# Side-chain edits in a minibinder against Runella PhnO

The target was the PhnO protein from Runella.

Target sequence: MPSIFLRRATPPDVTLIYSFLCELEEETFDFEQFNTIYNRNLLNPDCHYFLAFDHDRCVGYASVHAQWLLHHCGKVGEIQEMFVIPDYRSKGIGQLLIQQLFEVAQHENFEILEVTANKKRLDTHRFYERQGLERTHFKFVKKMK

Starting minibinder: SDDRQVIMQMFAVMMLKVDKELMKLLKKYFGMSPEEYKKLKKEFEEAAKKGNANKVDDLEDKMLKKFKKFSPEEKKKFEKELKKLQ

The two are predicted to dock like this:
Amino acid sequence: MPSIFLRRATPPDVTLIYSFLCELEEETFDFEQFNTIYNRNLLNPDCHYFLAFDHDRCVGYASVHAQWLLHHCGKVGEIQEMFVIPDYRSKGIGQLLIQQLFEVAQHENFEILEVTANKKRLDTHRFYERQGLERTHFKFVKKMK
Amino acid sequence: SDDRQVIMQMFAVMMLKVDKELMKLLKKYFGMSPEEYKKLKKEFEEAAKKGNANKVDDLEDKMLKKFKKFSPEEKKKFEKELKKLQ
């Protein structure tokens, strides 16, 4: 049985999370801006960042941001990213990570926990559906830059 | 402070534009030449920007092995000086 443990992210984790998100989004972000945003968000109690480890190797990452939303009359969590390195996929790590986010949602009294998944990522859609999330809305996007 | 976290922070600083100061610090504590620094930085930046997490981890592990051989006092001094670069 793999010995996977979870912990909250800290400032030194920034380069590892940067690498995960560059891979996940297939994009090279500006690191200085990424680092600034990451450290600002770590100070925000409504931003929750978790890492999964196999011994001393970081193998996964998940994040949720919360907002007080009038149309939900309550606090709503939005899962921002979920990532597991390729070698560790299909080993239950994603489930451990999302379960941790469910625990945050319960502890922080979220009305709803939501996620937006790229329409192309069918395995991701099936994963969230297995976790009890429903596909209920469309996301419309206009790029402003 | 966890030894791995200190090394991870060192690489975070390396990704910022403070090369002159960090190069001096790594020479002082790791004996790293300017050429070795430039090579390490290039490898790490390339791995991080390409999303190659395995390579990022490998590079961090190599430096961690060297750092673990430091005395407790050397570790504390390095961490304190590193924090000044941020």

All structures and outcomes here came from a structure prediction model, and none was tested experimentally.

## The contact with target Tyr18 and Thr28

Trial 1 was Lys49Gln/Gly51Asn. Binder Lys49, in helix 3, lay against target Tyr18 and Thr28, with a backbone hydrogen bond to the latter, while the loop residue Gly51 grazed target Ser19, Cys22 and Glu23. The variant came out behind the incumbent, the starting design, in the prediction. The model could not place it reliably. Lysine's long chain may have suited the tyrosine ring, or the loop may have needed glycine's flexibility.

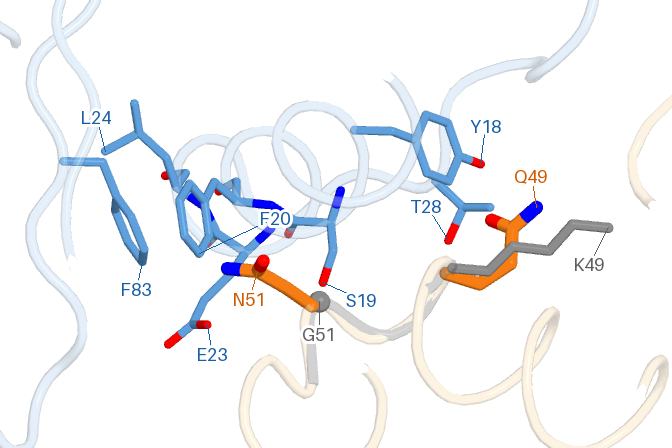
Lys49Gln/Gly51Asn overlaid on the earlier pose near target Tyr18, Glu23 and Thr28, with old side chains in gray, new ones in orange and target residues in blue. Dashes in these pictures mark polar contacts in a single prediction; the discussion ignores those that don't recur across predictions.

## Around target Asp56 and Arg57

Trial 2 made the single edit Arg4Val in helix 1, where the arginine only brushed target Asp56. This was predicted to be harmful, and no dependable binding pose emerged. Losing a charge attraction may have mattered in this design, but so faint a contact explained little.

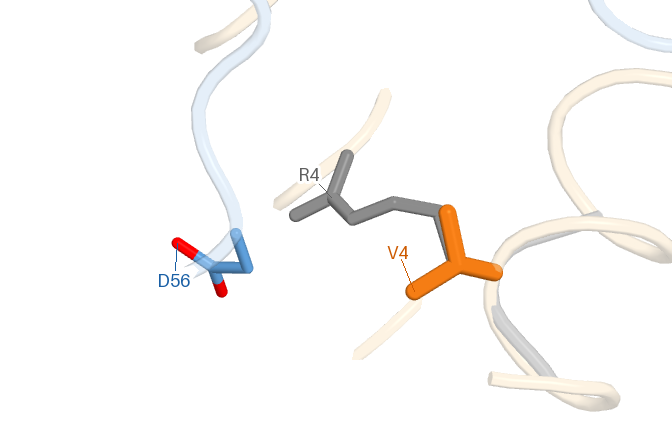
Arg4Val overlaid on the earlier pose beside target Asp56.

Trial 3, Arg4Gln/Asn54Ala, replaced the same arginine along with a helix 4 asparagine that hydrogen-bonded to target Arg57. The pair underperformed in silico, again with an uncertain placement. Alanine's side chain cannot form that bond, but with Arg4 also gone, the loss could not be pinned on it.

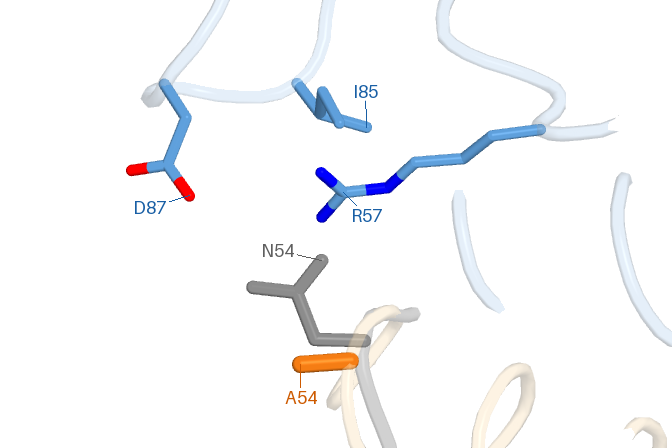
Asn54Ala overlaid on the earlier pose near target Arg57, Ile85 and Asp87.

## The surfaces at target Pro12 and Phe20

In trial 4 the edits were Met8Lys/Gln9Leu, both in helix 1. Met8 had covered target Pro12, Asp13 and Leu16, and Gln9 had rested on Pro12. The prediction was essentially unchanged, so the incumbent stayed. Both new residues met only Pro12, suggesting that methionine's wider reach was dispensable.

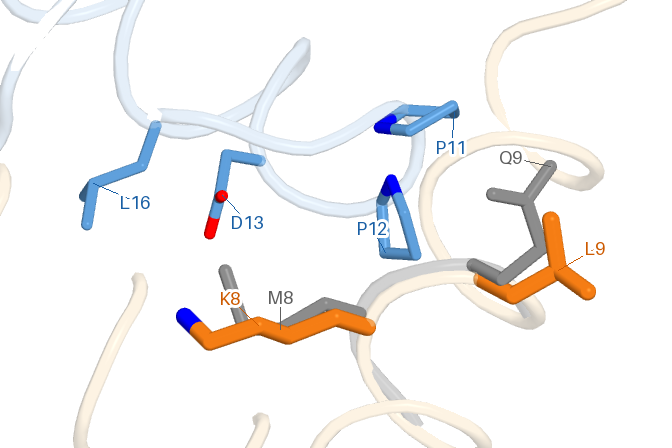
Met8Lys/Gln9Leu beside target Pro12, Asp13 and Leu16.

Trial 5 combined Arg4Phe/Ala53Leu. Arg4 had its glancing contact with target Asp56, and Ala53, in helix 4, sat on target Phe20. By the model, this variant was less likely to bind, and its position on the target was unresolved. Leucine may have fitted poorly, though every Arg4 replacement so far had accompanied the same result.

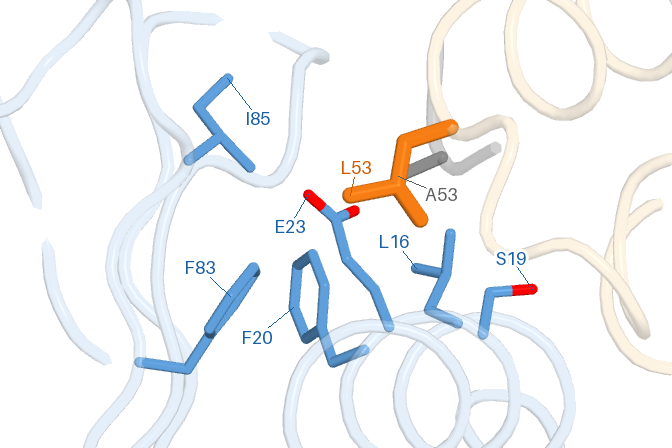
Ala53Leu among target Ser19, Phe20, Phe83 and Ile85.

Trial 6 tested Gln9Glu/Ala53Ile, at the residues touching target Pro12 and Phe20 respectively. The pair was predicted to be harmless but no improvement, and was not kept. Glu9 only skimmed Pro12, whereas Ile53 reached target Ser19, Phe20, Phe83 and Ile85, and binder Ala48 gained a backbone hydrogen bond to target Ser19. This largely hydrophobic pocket evidently had room for a branched side chain, though any benefit may have been offset by Glu9.

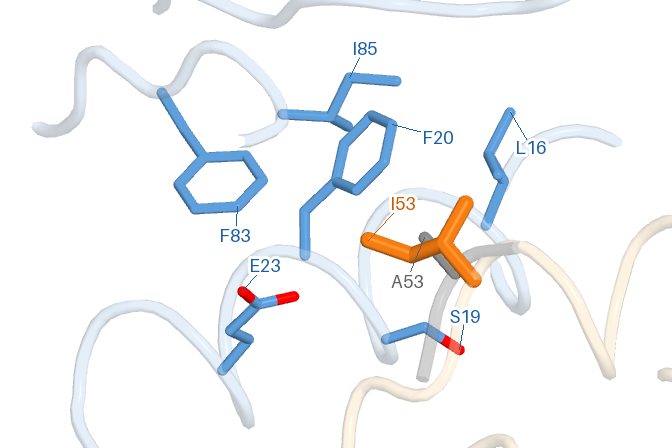
Ala53Ile among target Ser19, Phe20, Phe83 and Ile85.

## The patch at target Phe31

Trial 7 was Met15Pro/Leu16Met, at the end of binder helix 1. Met15 had leaned on target Tyr18 and Phe31, and binder Leu16 on target Phe31 and Glu32. The result was a predicted loss, with no trustworthy pose. Proline lacks the backbone NH that a helix uses for hydrogen bonding, so it may have distorted this segment, although neither edit was tested alone.

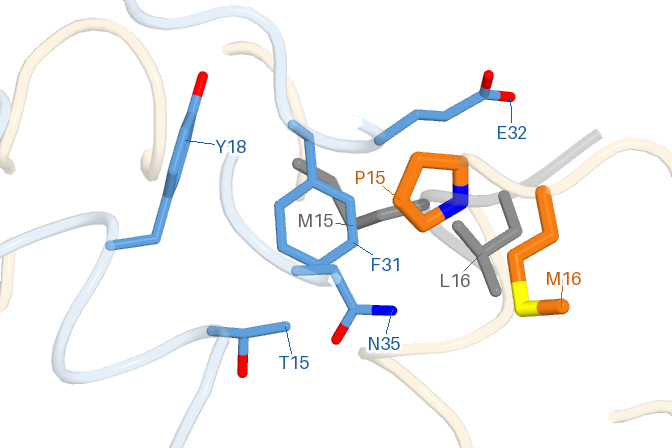
Met15Pro/Leu16Met overlaid on the earlier pose near target Tyr18, Phe31 and Glu32.

## Helices 1 and 4 on either side of target Leu16

Trial 8 introduced Met8Ala/Asp57Val. Met8 spanned target Pro12, Asp13 and Leu16, while binder Asp57 made only marginal contact with target Arg57. The variant came out ahead in the prediction and became the incumbent. Ala8 retained just Pro12, and Val57 packed against target Phe20 and Arg57. Elsewhere, binder Arg4 settled onto target Phe53 and Asp56, binder Gln5 gained a hydrogen bond to target Arg7, and binder Asn54 lost its bond to target Arg57. A smaller residue at position 8 may have let helix 1 seat better, and valine probably suited the phenyl ring better than a carboxylate did. Their shares of the gain could not be separated.

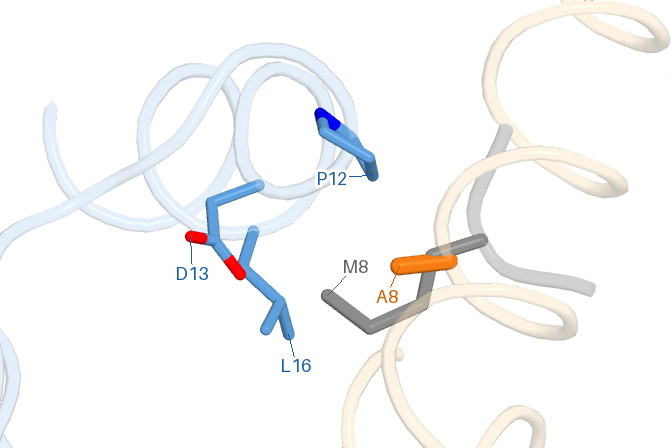
Met8Ala beside target Pro12, Asp13 and Leu16.

Trial 9 changed one residue, Gln9Asp, where the glutamine lay on target Pro12. It underperformed the incumbent in silico. Asp9 still touched Pro12 and binder Ala53 picked up target Ile85, but the bond from binder Gln5 to target Arg7 disappeared. Leucine and glutamate had been tolerated here in paired edits, so aspartate's short side chain and weak helix preference were likelier causes than charge alone.

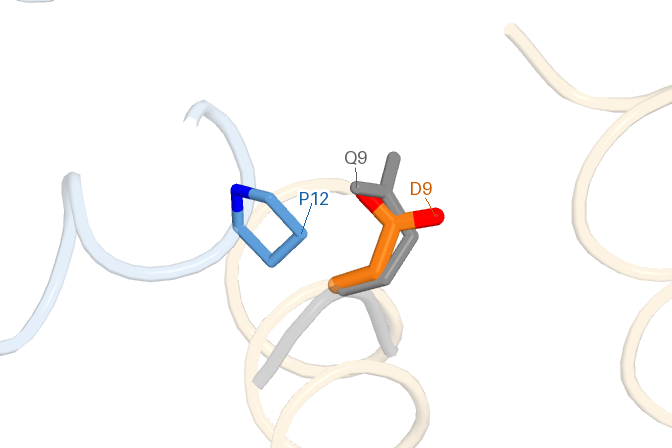
Gln9Asp against target Pro12.

Trial 10 paired Ser1His/Val57Tyr. The binder's N-terminal serine had hardly reached target Asp56, and Val57 had contacted target Phe20 and Arg57. The model rated the variant level with the incumbent, which remained. His1 met target Pro12, and Tyr57 left Phe20 to lie against target Leu16, Arg57 and Cys58. Binder Arg4 traded its packing for a salt bridge with target Asp56, while binder Gln5 lost its bond to target Arg7 and gained contact with Pro12. These exchanges seemed to cancel out.

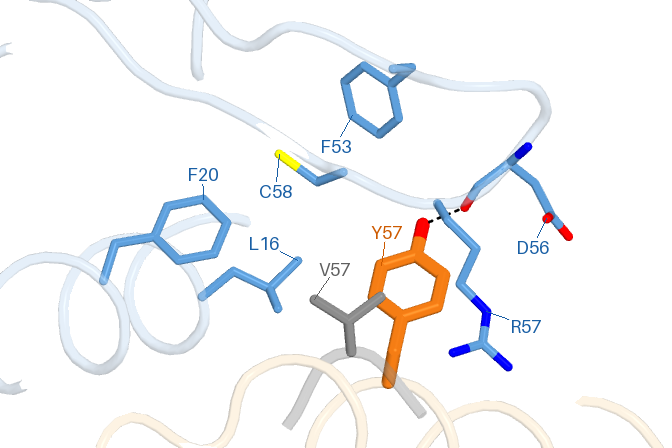
Val57Tyr among target Leu16, Phe20, Arg57 and Cys58.

In trial 11, Glu60Tyr replaced a helix 4 glutamate that hydrogen-bonded to target Thr15 and touched target Leu16. The edit was predicted to be helpful and was carried forward. Tyrosine preserved both interactions, and binder Ala53 added contact with target Ile85. An aromatic ring plausibly covered the leucine better, without holding a charge against a nonpolar surface.

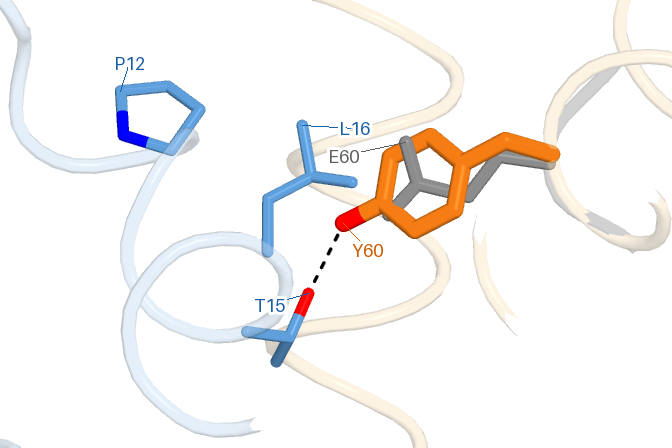
Glu60Tyr near target Pro12, Thr15 and Leu16.

## The rim at target Glu32 and Thr15

Trial 12 reversed a charge with Lys17Glu, in the loop after helix 1, where the lysine just grazed target Glu32. It made no real difference to the prediction and was dropped. Glu17 had no persistent contact with the target, so this position was probably too peripheral for its charge to matter.

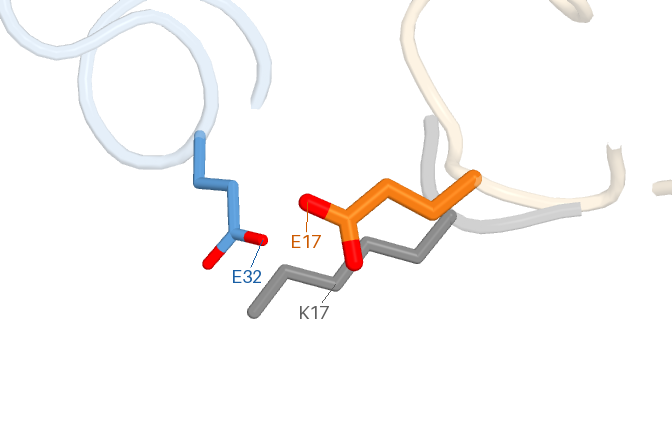
Lys17Glu near target Glu32.

Trial 13 was Gln9Leu/Phe11Ile in helix 1. Gln9 rested on target Pro12, and Phe11 had only a slight contact with target Thr15. This was a draw in silico, leaving the incumbent in place. Leu9 kept Pro12 and Ile11 packed onto Thr15, but binder Tyr60 lost its hydrogen bond to that threonine. The new packing may simply have made up for the lost bond.

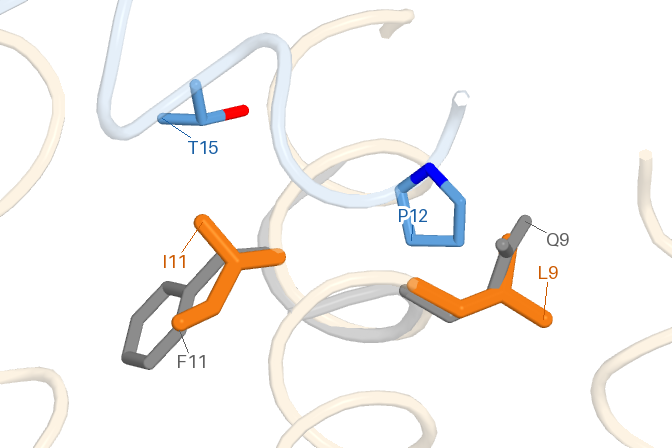
Gln9Leu/Phe11Ile beside target Pro12 and Thr15.

## The target's strands and neighboring helices

Trial 14 brought in two aromatics, Ala8Phe/Asp61Trp. Ala8 sat on target Pro12, and Asp61, in helix 4, packed against target Arg57 and formed a salt bridge with it. The predicted loss was large. Phe8 reached target Pro12, Leu16 and Phe53, but Trp61 scarcely met Arg57. Binder Arg4 and Tyr60 gained hydrogen bonds to the backbone of target His55 and Leu16 respectively, and binder Met15 gained contact with target Tyr18. The added contacts evidently did not compensate for a lost salt bridge, possible crowding at position 8, or both.

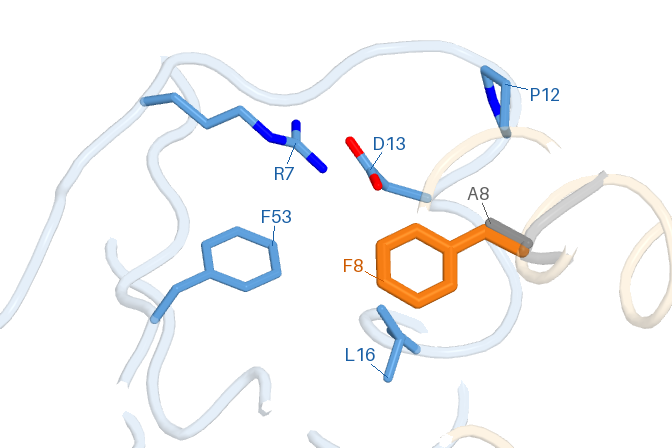
Ala8Phe among target Arg7, Pro12, Leu16 and Phe53.

Trial 15 tested Arg4Val/Ala12Tyr in helix 1. By now Arg4 lay on target Phe53 and Asp56, close to the like charge of target Arg7, while Ala12 lightly touched target Pro12, Val14 and Thr15. The variant came out far ahead in the prediction and took over as the incumbent. Val4 kept both packing partners without the positive charge. Tyr12 extended over target Val14, Phe31 and Asn35 and hydrogen-bonded to the asparagine. Relief of repulsion and a better-filled patch could both have contributed. Arg4Val alone had been a predicted loss in the starting design, so its effect here may have depended on Tyr12 or on the edits adopted since.

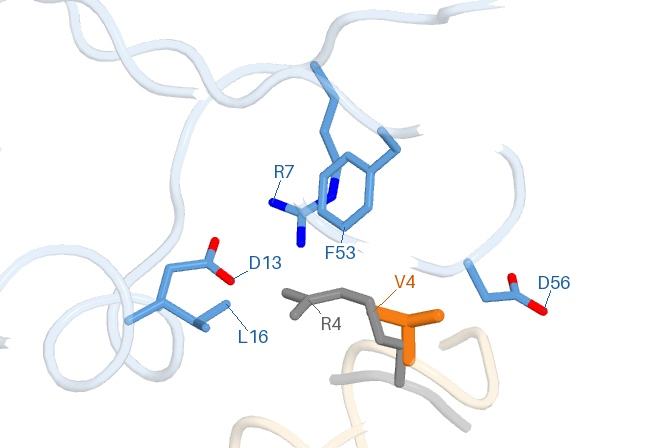
Arg4Val near target Arg7, Phe53 and Asp56.

Trial 16, Tyr60Glu, restored the original residue where the tyrosine now packed on target Leu16 with no bond to Thr15. By the model, the variant was much less likely to bind. Glu60 still touched Leu16, so the contacts alone did not explain the drop. Together with trial 11, it suggested that the ring's nonpolar surface mattered more than a hydrogen bond.

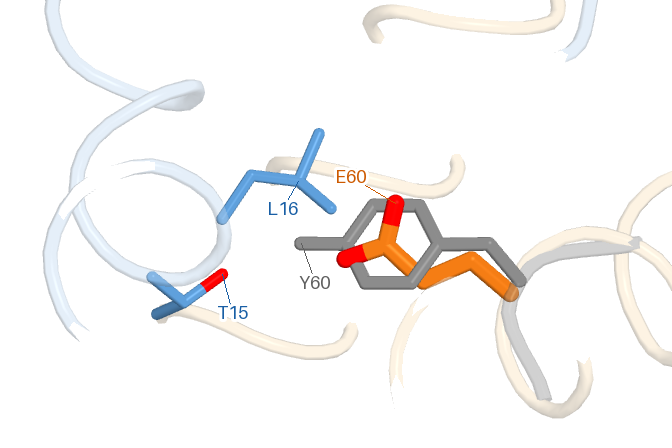
Tyr60Glu beside target Thr15 and Leu16.

## The interface as a whole

The best design came from trial 15 and carried Arg4Val/Met8Ala/Ala12Tyr/Asp57Val/Glu60Tyr. It far outperformed the start in silico, with a confidently modelled interface.

Final minibinder: SDDVQVIAQMFYVMMLKVDKELMKLLKKYFGMSPEEYKKLKKEFEEAAKKGNANKVVDLYDKMLKKFKKFSPEEKKKFEKELKKLQ

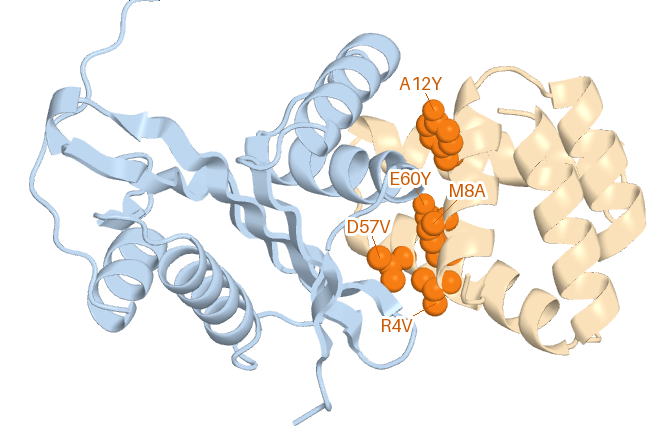
The final complex, with the target in pale blue, the binder in pale orange and the side chains that differ from the start as orange spheres.

The predictions favored nonpolar cover for the target's hydrophobic patches. The clearest case was binder Tyr60 on target Leu16, tested alone in both directions. Support from paired edits went to binder Tyr12 over target Val14, Phe31 and Asn35, and to small binder residues: Val4 at target Phe53, Ala8 at target Pro12 and Val57 at target Phe20. Alanine sufficed at binder position 53, facing target Phe20, Phe83 and Ile85.

Polar side chains complemented this packing in the model. Binder Asp58 and Asp61 formed salt bridges with target Arg57, as binder Lys68 did with target Asp56. Binder Gln5 hydrogen-bonded to target Arg7 and Thr10, and binder Asn54 to target Asp87. Binder Phe44, Ala48 and Lys49 covered target Thr15, Tyr18 and Thr28. Most of these residues were never varied alone, so their importance remained an inference.

The predictions argued against aspartate at binder position 9 and glutamate at 60. Less directly, they warned against proline at 15, altering the Lys49 and Gly51 pair, and large aromatics at 8 and 61 together. Extra contacts did not reliably improve predicted binding, and an edit that lost in one design could still belong in a better one.